A phenylalanine on a loop of retinol binding protein 1a sits at the center of the site considered here, ringed by side chains from a 67-residue minibinder. All structures and binding effects described below are computed, not measured.

Target sequence: MSPVDMNGYWKMTSNENFDEYMEALDVNVVIRKIASYLILDKEIVQNGDHLYIKTLTTFRNYDMEFDVGKEFEEDLVGVDDRKCMTTVNWEEDKLVCVQKGEKEGRGWTQWVKGDELHVEMRVCGVVCKQVFKRQVFD

Starting binder: QKLRKMTKKELKELFRRKIEDFKRLLENSDDEDDREYYAMVIASLKKMLKYLEEVDLDEDVEFYFPQ

Modelled complex:
């Protein structure tokens, strides 16, 4: 079962090495620079081992929906236009994603620490670290 | 949501329209947290515009964004 409650709306507070991560994905420099200025939020709806993760930007949303442990085809159109065979699993209290495809070592790890959501994205030995803070509503 | 190629000119216009949209939201909001968010979005859009205006790129450079 789910060891961690990731539900909520999460507002980005830091985004380290995102340009280099996108460069490793062969994203052109103009798009990388524009993307480096984006404010990215996440909305997570978690129902047991079924997760819906929406990444919200000023211009587009990226939606991800999966069951833990079940491989699915992930279409990364609008990022690097690749398709991956993706599996997400719990490893202790962290959600660990492997994105199998053309690029080596592609994946991410996501975990909660207090009111912070931490995401570590990896590809070709490059690591991007993002931190979000849970939004509290009245 | 479908992605479309946008020219540099179309992208600048999109950013300008978004800036105006968020300026109206900022002007019409009394909630300090919302106002701070809108201001941050406006600032990010202005940085994007400044980058595009400073980079001497051909007008036929195309970008992919959702509609």
């Amino acid at each position: 079962m789910s060891p961690v409650d990731m539900n909520g709306y999460w507002k980005m507070t830091s985004n380290e090495n995102f340009d280099e991560y996108m460069e490793a994905l062969d994203v052109n420099v103009v798009i990388r620079k524009i993307a480096s200025y984006l404010i990215l939020d996440k909305e997570i709806v978690q129902n047991g081992d079924h997760l819906y993760i929406k990444t919200l930007t000023t211009f587009r949303n990226y939606d991800m929906e999966f069951d833990v442990g079940k491989e699915f085809e992930e279409d990364l159109v609008g990022v690097d236009d690749r398709k991956c065979m993706t599996t997400v699993n719990w490893e202790e209290d962290k959600l660990v994603c492997v994105q199998k495809g053309e690029k080596e070592g592609r994946g991410w790890t996501q975990w909660v620490k207090g009111d912070e959501l931490h995401v570590e994205m990896r590809v070709c030995g490059v690591v991007c670290k993002q931190v979000f803070k849970r939004q509290v509503f009245d | 949501q479908k992605l479309r190629k946008m020219t540099k000119k179309e992208l600048k216009e999109l950013f300008r329209r978004k800036i105006e949209d968020f300026k109206r939201l900022l002007e019409n909001s009394d909630d300090e947290d919302d106002r701070e968010y809108y201001a941050m979005v406006i600032a990010s859009l202005k940085k994007m515009l400044k980058y595009l205006e400073e980079v001497d790129l051909d007008e036929d450079v195309e970008f992919y964004f959702p509609q």

That phenylalanine is the target's Phe59. The binder surrounds it with Leu14, Phe15 and Lys18 from its first helix, Leu45 and Met48 from its second, and Phe65 and Pro66 from its tail. The second helix also meets the target's Ile39 and a target helix bearing Val30, Lys33, Ile34 and Tyr37.

Each step mutates the reference, meaning the best binder so far, beginning with the starting design.

## Step 1: Positions 36, 65, 66

The mutations are Glu36 to Asp, Phe65 to Trp and Pro66 to Asn. Predicted affinity improves, and this variant becomes the reference. In the tail, Trp65 still lies against target Phe59, while Asn66 keeps proline's contact with target Arg60 and adds a backbone-to-backbone hydrogen bond with Phe59. Replacing proline frees a backbone NH, which may help, though no mutation is tested alone. Neither residue at 36 steadily touches the target.

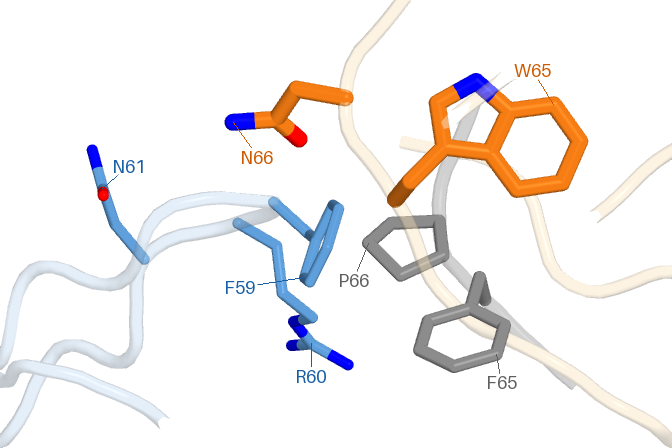
Pro66 to Asn and Phe65 to Trp near target Phe59 and Arg60, with old side chains gray (overlaid on the new pose), new ones orange and target residues blue. Throughout, dashed lines are the polar contacts of just the one model drawn; the discussion ignores those that don't recur across predictions.

## Step 2: Positions 15, 44, 47

Should Phe15 to Met, Ser44 to Tyr and Lys47 to Met be adopted, the target is predicted to be held far more weakly. All three helical positions keep their partners, and Tyr44 also reaches target Tyr37. Binder Asn66 loses its bond to target Phe59, but the contacts hardly explain so large a drop.

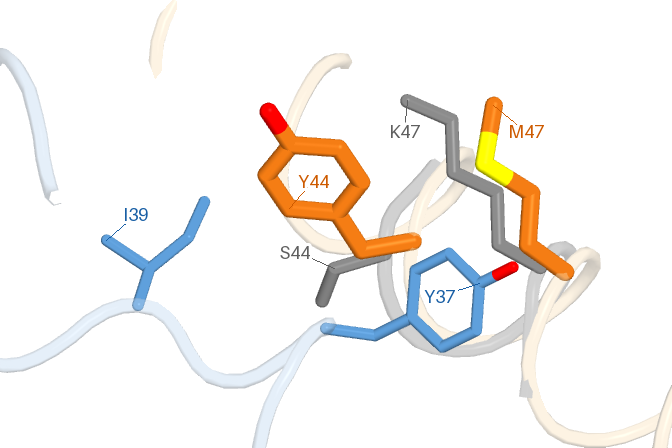
Ser44 to Tyr and Lys47 to Met beside target Tyr37 and Ile39.

## Step 3: Positions 18, 40, 47

Given Lys18 to Leu, Met40 to Lys and Lys47 to Met, binding is expected to fall far short of the reference. The variant cannot be placed reliably, so only the old contacts offer clues. In the reference, Lys18 hydrogen-bonds to the backbone of target Thr58, which a leucine side chain cannot do, and Met40 covers the nonpolar target Ile39.

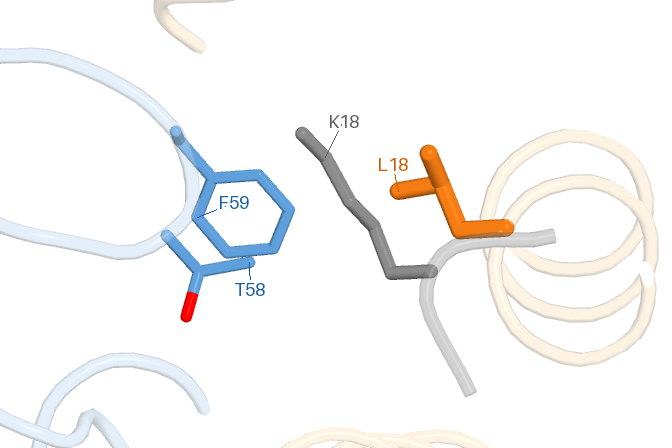
Lys18 to Leu beside target Thr58 and Phe59.

## Step 4: Positions 34, 44, 66

Modelling Asp34 to Trp, Ser44 to Ile and Asn66 to Gln suggests much poorer binding, with no dependable structure for the complex. Tryptophan cannot keep the salt bridge from binder Asp34 to target Lys11, and a branched residue at 44 may crowd target Ile39. Blame cannot be assigned to any one mutation.

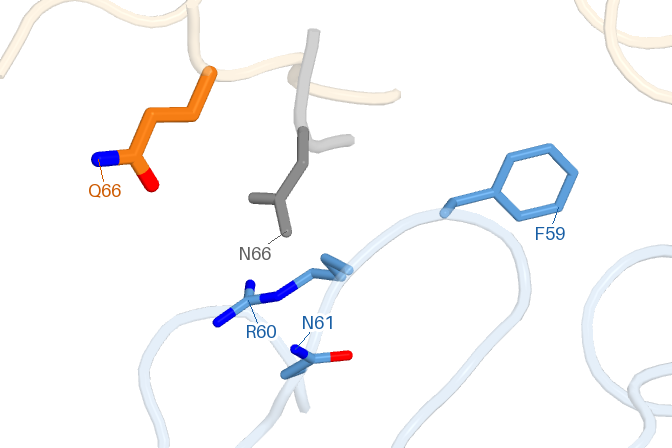
Asn66 to Gln, overlaid on the reference pose, near target Phe59 and Arg60.

## Step 5: Positions 14, 44, 64

Carrying Leu14 to Trp, Ser44 to Ile and Tyr64 to Thr, the binder is predicted to attach far less firmly. Its position on the target becomes uncertain. Tryptophan may be too bulky where Leu14 meets target Phe59, and threonine lacks the ring that Tyr64 lays against target Arg60, Val77 and Gly78.

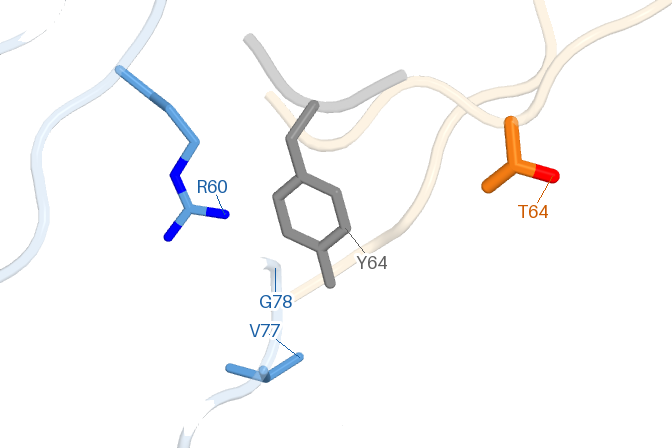
Tyr64 to Thr, overlaid on the reference pose, near target Arg60, Val77 and Gly78.

## Step 6: Positions 33, 40, 66

This step changes Asp33 to Glu, Met40 to Phe and Asn66 to Val. Computed affinity worsens, for reasons the contacts do not reveal. Binder position 33 still has no steady partner, Phe40 takes over the contact with target Ile39, and Val66 retains the backbone bond to target Phe59.

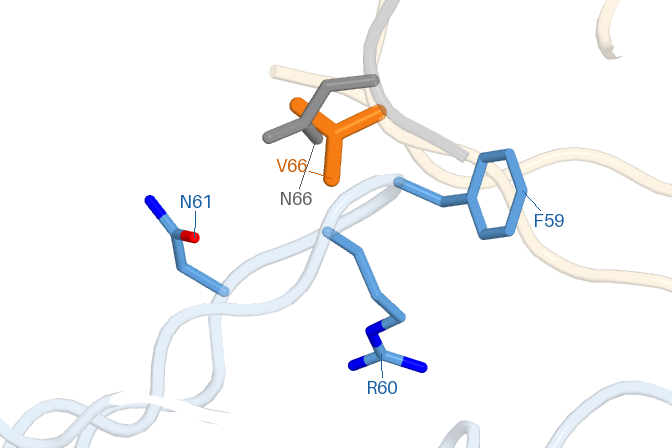
Asn66 to Val beside target Phe59 and Arg60.

## Step 7: Positions 1, 18, 66

Should the binder take Gln1 to His, Lys18 to Arg and Asn66 to Asp, its modelled hold becomes much weaker. Each position gives up a hydrogen bond to the target: 1 with Arg60, 18 with the Thr58 backbone, and 66 with the Phe59 backbone. Loosening this one stretch from several sides probably accounts for the loss.

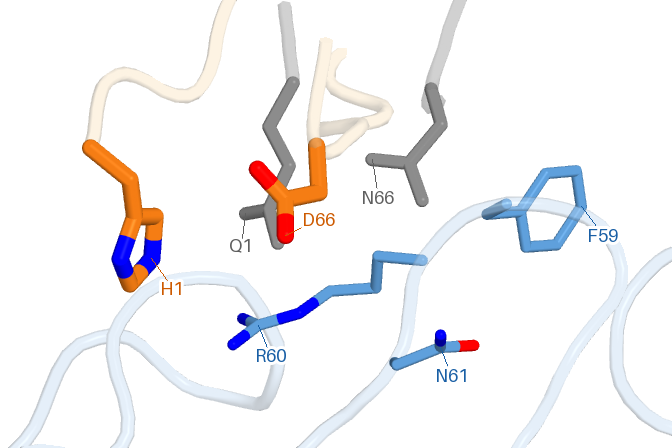
Asn66 to Asp and Gln1 to His near target Phe59 and Arg60.

## Step 8: Positions 36, 37, 64

Given Asp36 to Glu, Tyr37 to Arg and Tyr64 to Asp, the variant is expected to trail the reference by a wide margin. New salt bridges join Arg37 to target Asp41 and Asp64 to target Arg60. However, Arg37 sits near the like-charged target Lys11, position 64 leaves target Val77 and Gly78, Met40 leaves target Ile39, and Asn66 loses its backbone bond. Added charge pairs apparently cannot repay those costs.

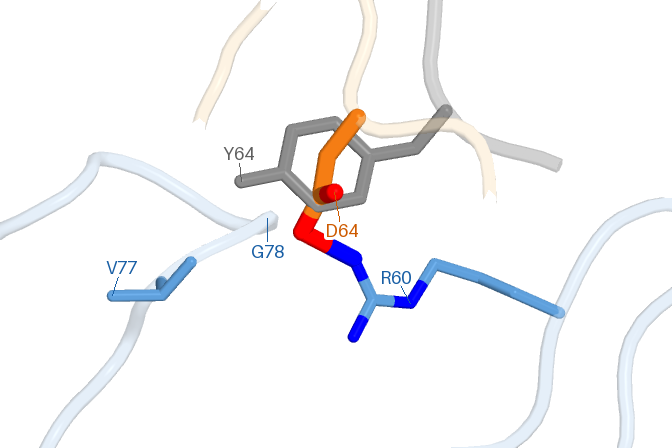
Tyr64 to Asp near target Arg60, Val77 and Gly78.

## Step 9: Positions 37, 48, 66

Modelling Tyr37 to Lys, Met48 to Tyr and Asn66 to Leu suggests far poorer binding and yields no trustworthy arrangement. In the reference, flexible Met48 fits among target Ile34, Tyr37, Leu38 and Phe59, where a rigid ring may not. The hydrogen bond from binder Tyr37 to target Asp41 is also removed.

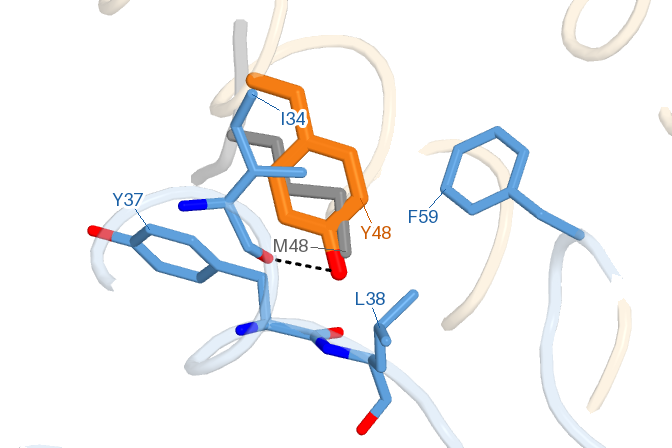
Met48 to Tyr among target Ile34, Tyr37, Leu38 and Phe59.

## Step 10: Positions 37, 40, 41

Carrying Tyr37 to Leu, Met40 to Arg and Val41 to Tyr, the binder is predicted to attach more firmly, and it becomes the reference. On the second helix, Arg40 stays against target Ile39 and forms a salt bridge with target Asp41, despite the nearby positive Lys11. Where valine only grazed the target, Tyr41 lies across Ile39, Thr57 and Thr58 and hydrogen-bonds to the Thr57 backbone. Leu37 makes only glancing contact.

Elsewhere, binder Asp36 pairs with target Lys11 and Ser44 bonds to target Thr58, while Leu14 and Lys18 leave target Phe59. The interface seems to shift toward the second helix.

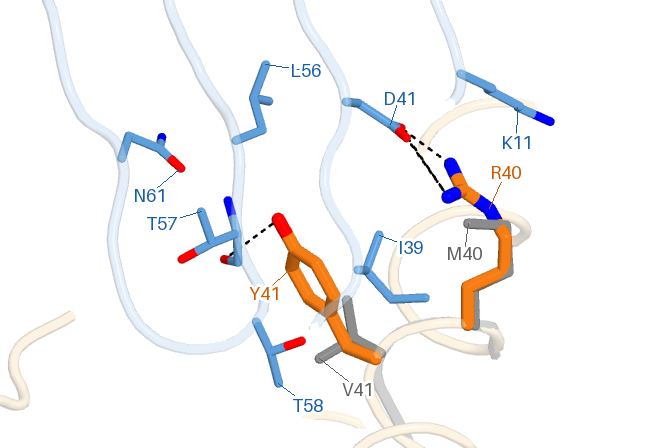
Val41 to Tyr and Met40 to Arg, old binder overlaid on the new pose, near target Lys11, Ile39, Asp41 and Thr57.

## Step 11: Position 40

The sole mutation is Arg40 to Leu. Predicted affinity worsens. Leucine still touches target Ile39, but the salt bridge to target Asp41 disappears, as does the one between binder Asp36 and target Lys11. This isolated change suggests that arginine's charged tip contributes something that nonpolar contact alone does not.

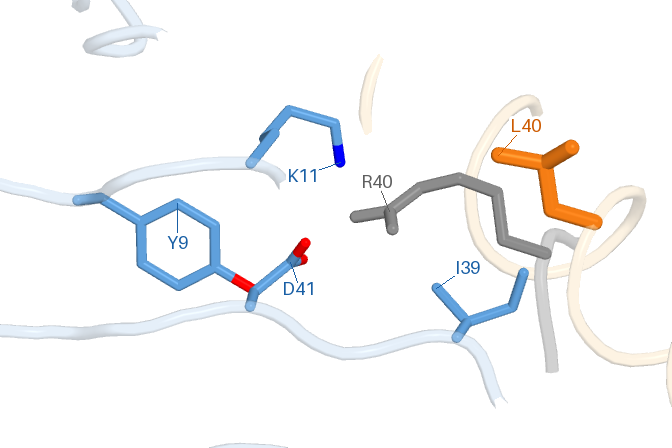
Arg40 to Leu beside target Lys11, Ile39 and Asp41.

## Step 12: Position 41

Should Tyr41 to Asn be adopted, the target is expected to be held about equally tightly, so the reference keeps tyrosine. Asparagine still touches target Ile39 and Thr58 and hydrogen-bonds to Thr58 instead of Thr57. Binder Ser44 loses its own bond to Thr58, while Asn66 regains its bond to target Phe59. Hydrogen bonding may matter more than size at 41.

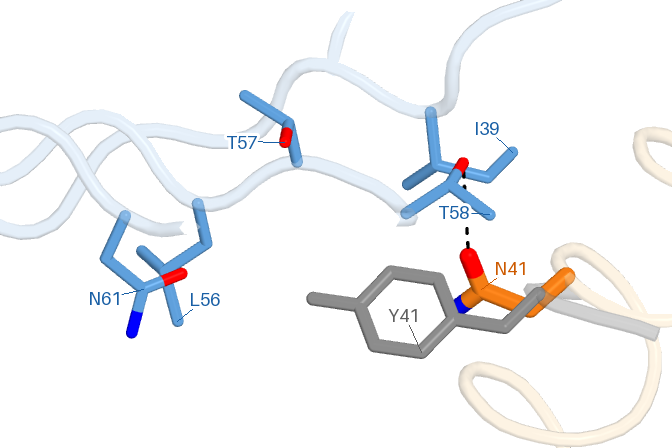
Tyr41 to Asn beside target Ile39, Thr57 and Thr58.

## Step 13: Positions 41, 45, 64

Given Tyr41 to Asn, Leu45 to Val and Tyr64 to Gln, binding is expected to roughly equal that of the reference, which stays unchanged. Asn41 again bonds to target Thr58, and the shorter Val45 only brushes Thr58 and Phe59. Gln64 trades a hydrogen bond with target Asp81 for one with the target's Gly78 backbone. Gains and losses appear to cancel.

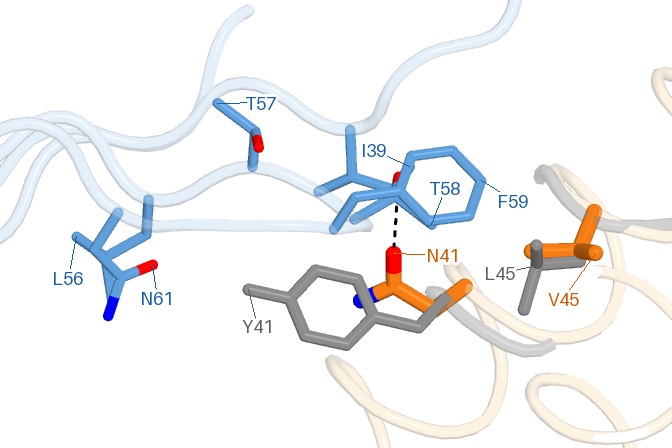
Tyr41 to Asn and Leu45 to Val near target Ile39, Thr58 and Phe59.

## Step 14: Positions 15, 37, 48

Modelling Phe15 to Tyr, Leu37 to Phe and Met48 to Tyr suggests much poorer binding, and no reliable complex emerges. Position 15 acquires a hydroxyl where it faced the nonpolar target Ile34 and Phe59. Tyrosine at 48 again accompanies a large loss, consistent with crowding, although it is not isolated.

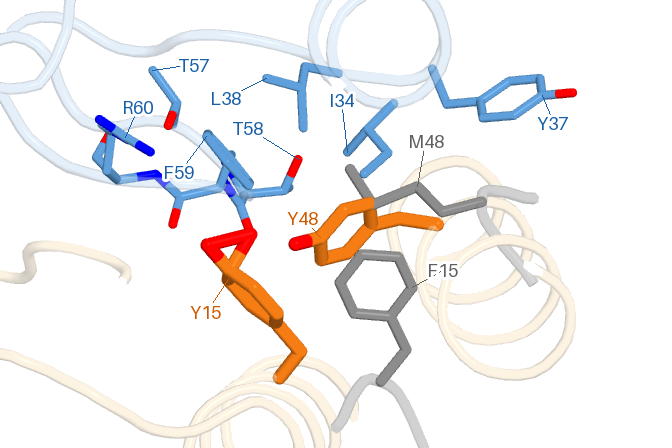
Met48 to Tyr and Phe15 to Tyr near target Ile34, Leu38 and Phe59.

## Step 15: Position 67

Carrying Gln67 to Leu, the binder is predicted to attach more firmly, and this becomes the reference. Glutamine at the tail's tip touched only target Phe59. Leucine also reaches target Ile31 and Ala35, and its backbone hydrogen-bonds to target Arg60. Nearby contacts rearrange, bringing binder Leu52 onto target Ile34 and Phe63 onto target Val30. The gain belongs to this mutation, probably because leucine suits the nonpolar surface between the target's helix and loop.

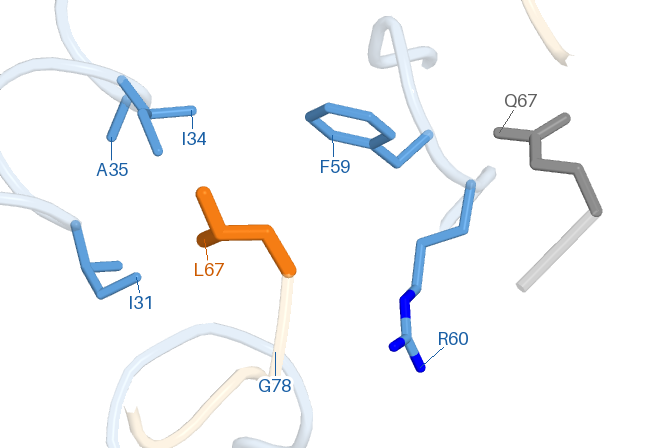
Gln67 to Leu, old binder overlaid on the new pose, near target Ile31, Ala35, Phe59 and Arg60.

## Step 16: Positions 31, 41, 65

The mutations are Asp31 to Ser, Tyr41 to Ile and Trp65 to Leu. Computed affinity worsens. Ile41 touches only target Thr58 and has no side-chain group for hydrogen bonding. Leu65 keeps target Ile31 but loses Ile34 and Phe59. Either could explain the decline, whereas binder position 31 has no steady contact before or after.

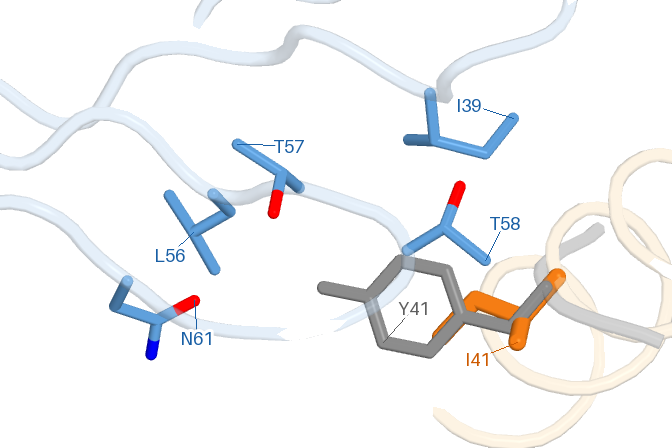
Tyr41 to Ile near target Ile39, Thr57 and Thr58.

## Step 17: Positions 18, 52, 63

Should Lys18 to Leu, Leu52 to Phe and Phe63 to Val be adopted, the predicted hold is far weaker, and the binder's placement is unresolved. In the reference, these positions meet target Phe59, Ile34, and Val30 with Ile31, respectively. Enlarging 52 while shrinking 63 may spoil the fit along the target helix, and leucine at 18 is also suspect, as in step 3.

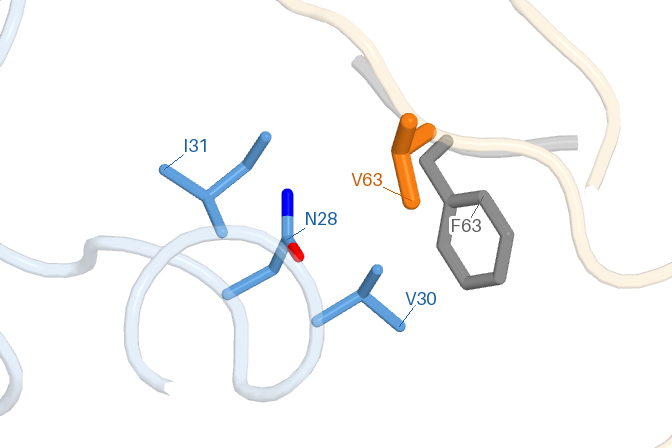
Phe63 to Val near target Asn28, Val30 and Ile31.

## Step 18: Positions 36, 47, 66

Given Asp36 to Gly, Lys47 to Gly and Asn66 to Asp, binding is expected to fall far below the reference. The glycines remove the salt bridge to target Lys11 and most contact with target Tyr37, and may destabilize the binder's helix. In the current reference, Asn66 hydrogen-bonds to target Arg60, Val79 and Asp81. Aspartate keeps no steady contact, perhaps because Asp81 repels it.

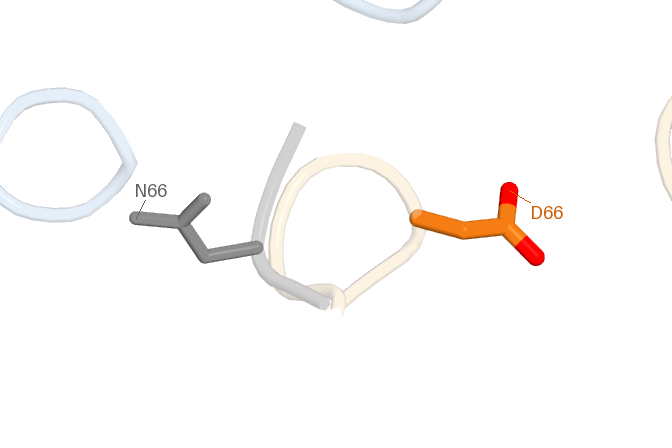
Asn66 to Asp, old binder overlaid on the new pose, with no target residue near enough to draw.

## Step 19: Positions 41, 48, 66

Modelling Tyr41 to Leu, Met48 to Gly and Asn66 to Tyr suggests far poorer binding. Leu41 loses the bond to target Thr57. Gly48 abandons target Ile34, Leu38, Thr58 and Phe59, probably leaving a gap at the center of the interface. Tyr66 rests on target Arg60 without asparagine's hydrogen bonds. All three may contribute.

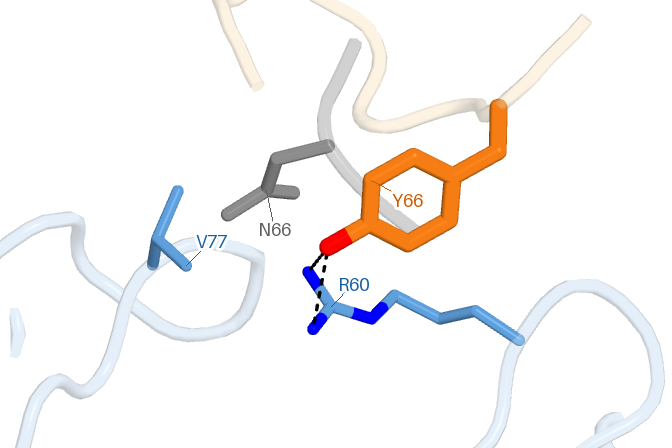
Asn66 to Tyr, old binder overlaid on the new pose, near target Arg60 and Val77.

## What the target favors

The best design overall comes from step 15 and is predicted to bind far better than the start. It carries Glu36 to Asp, Phe65 to Trp and Pro66 to Asn from step 1; Tyr37 to Leu, Met40 to Arg and Val41 to Tyr from step 10; and Gln67 to Leu.

Final binder: QKLRKMTKKELKELFRRKIEDFKRLLENSDDEDDRDLYARYIASLKKMLKYLEEVDLDEDVEFYWNL

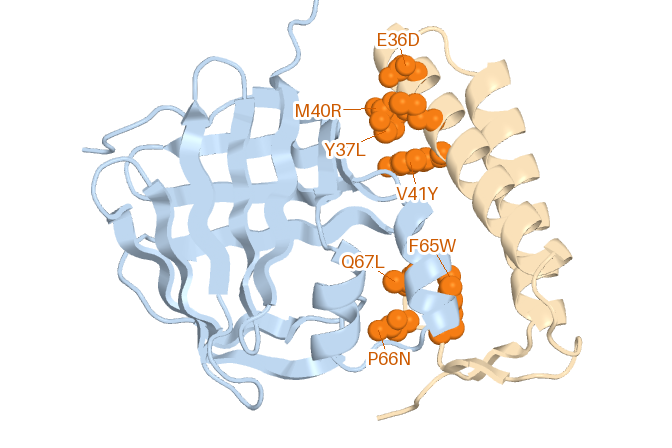
The final complex, with the target pale blue, the binder pale orange and side chains that differ from the start as orange spheres.

The predictions favor a nonpolar cover over target Phe59 and the neighboring helix, supplied by binder Phe15, Met48, Trp65 and Leu67 and extended by Tyr51, Leu52 and Phe63. Around it they favor matched polar groups: Arg40 for target Asp41, Asp36 for target Lys11, a hydrogen-bonding tyrosine or asparagine at 41 for target Thr57 or Thr58, a small serine at 44, and neutral Asn66 near target Asp81. Single mutations support the choices at 40, 41 and 67, while 45 and 64 appear to tolerate some change.

The predictions disfavor leucine in place of Arg40. More tentatively, since these mutations came in groups, they argue against bulky residues at 44, tyrosine or glycine at 48, purely aliphatic side chains at 41, and replacing Lys18 or Asn66, particularly with a negative charge at 66.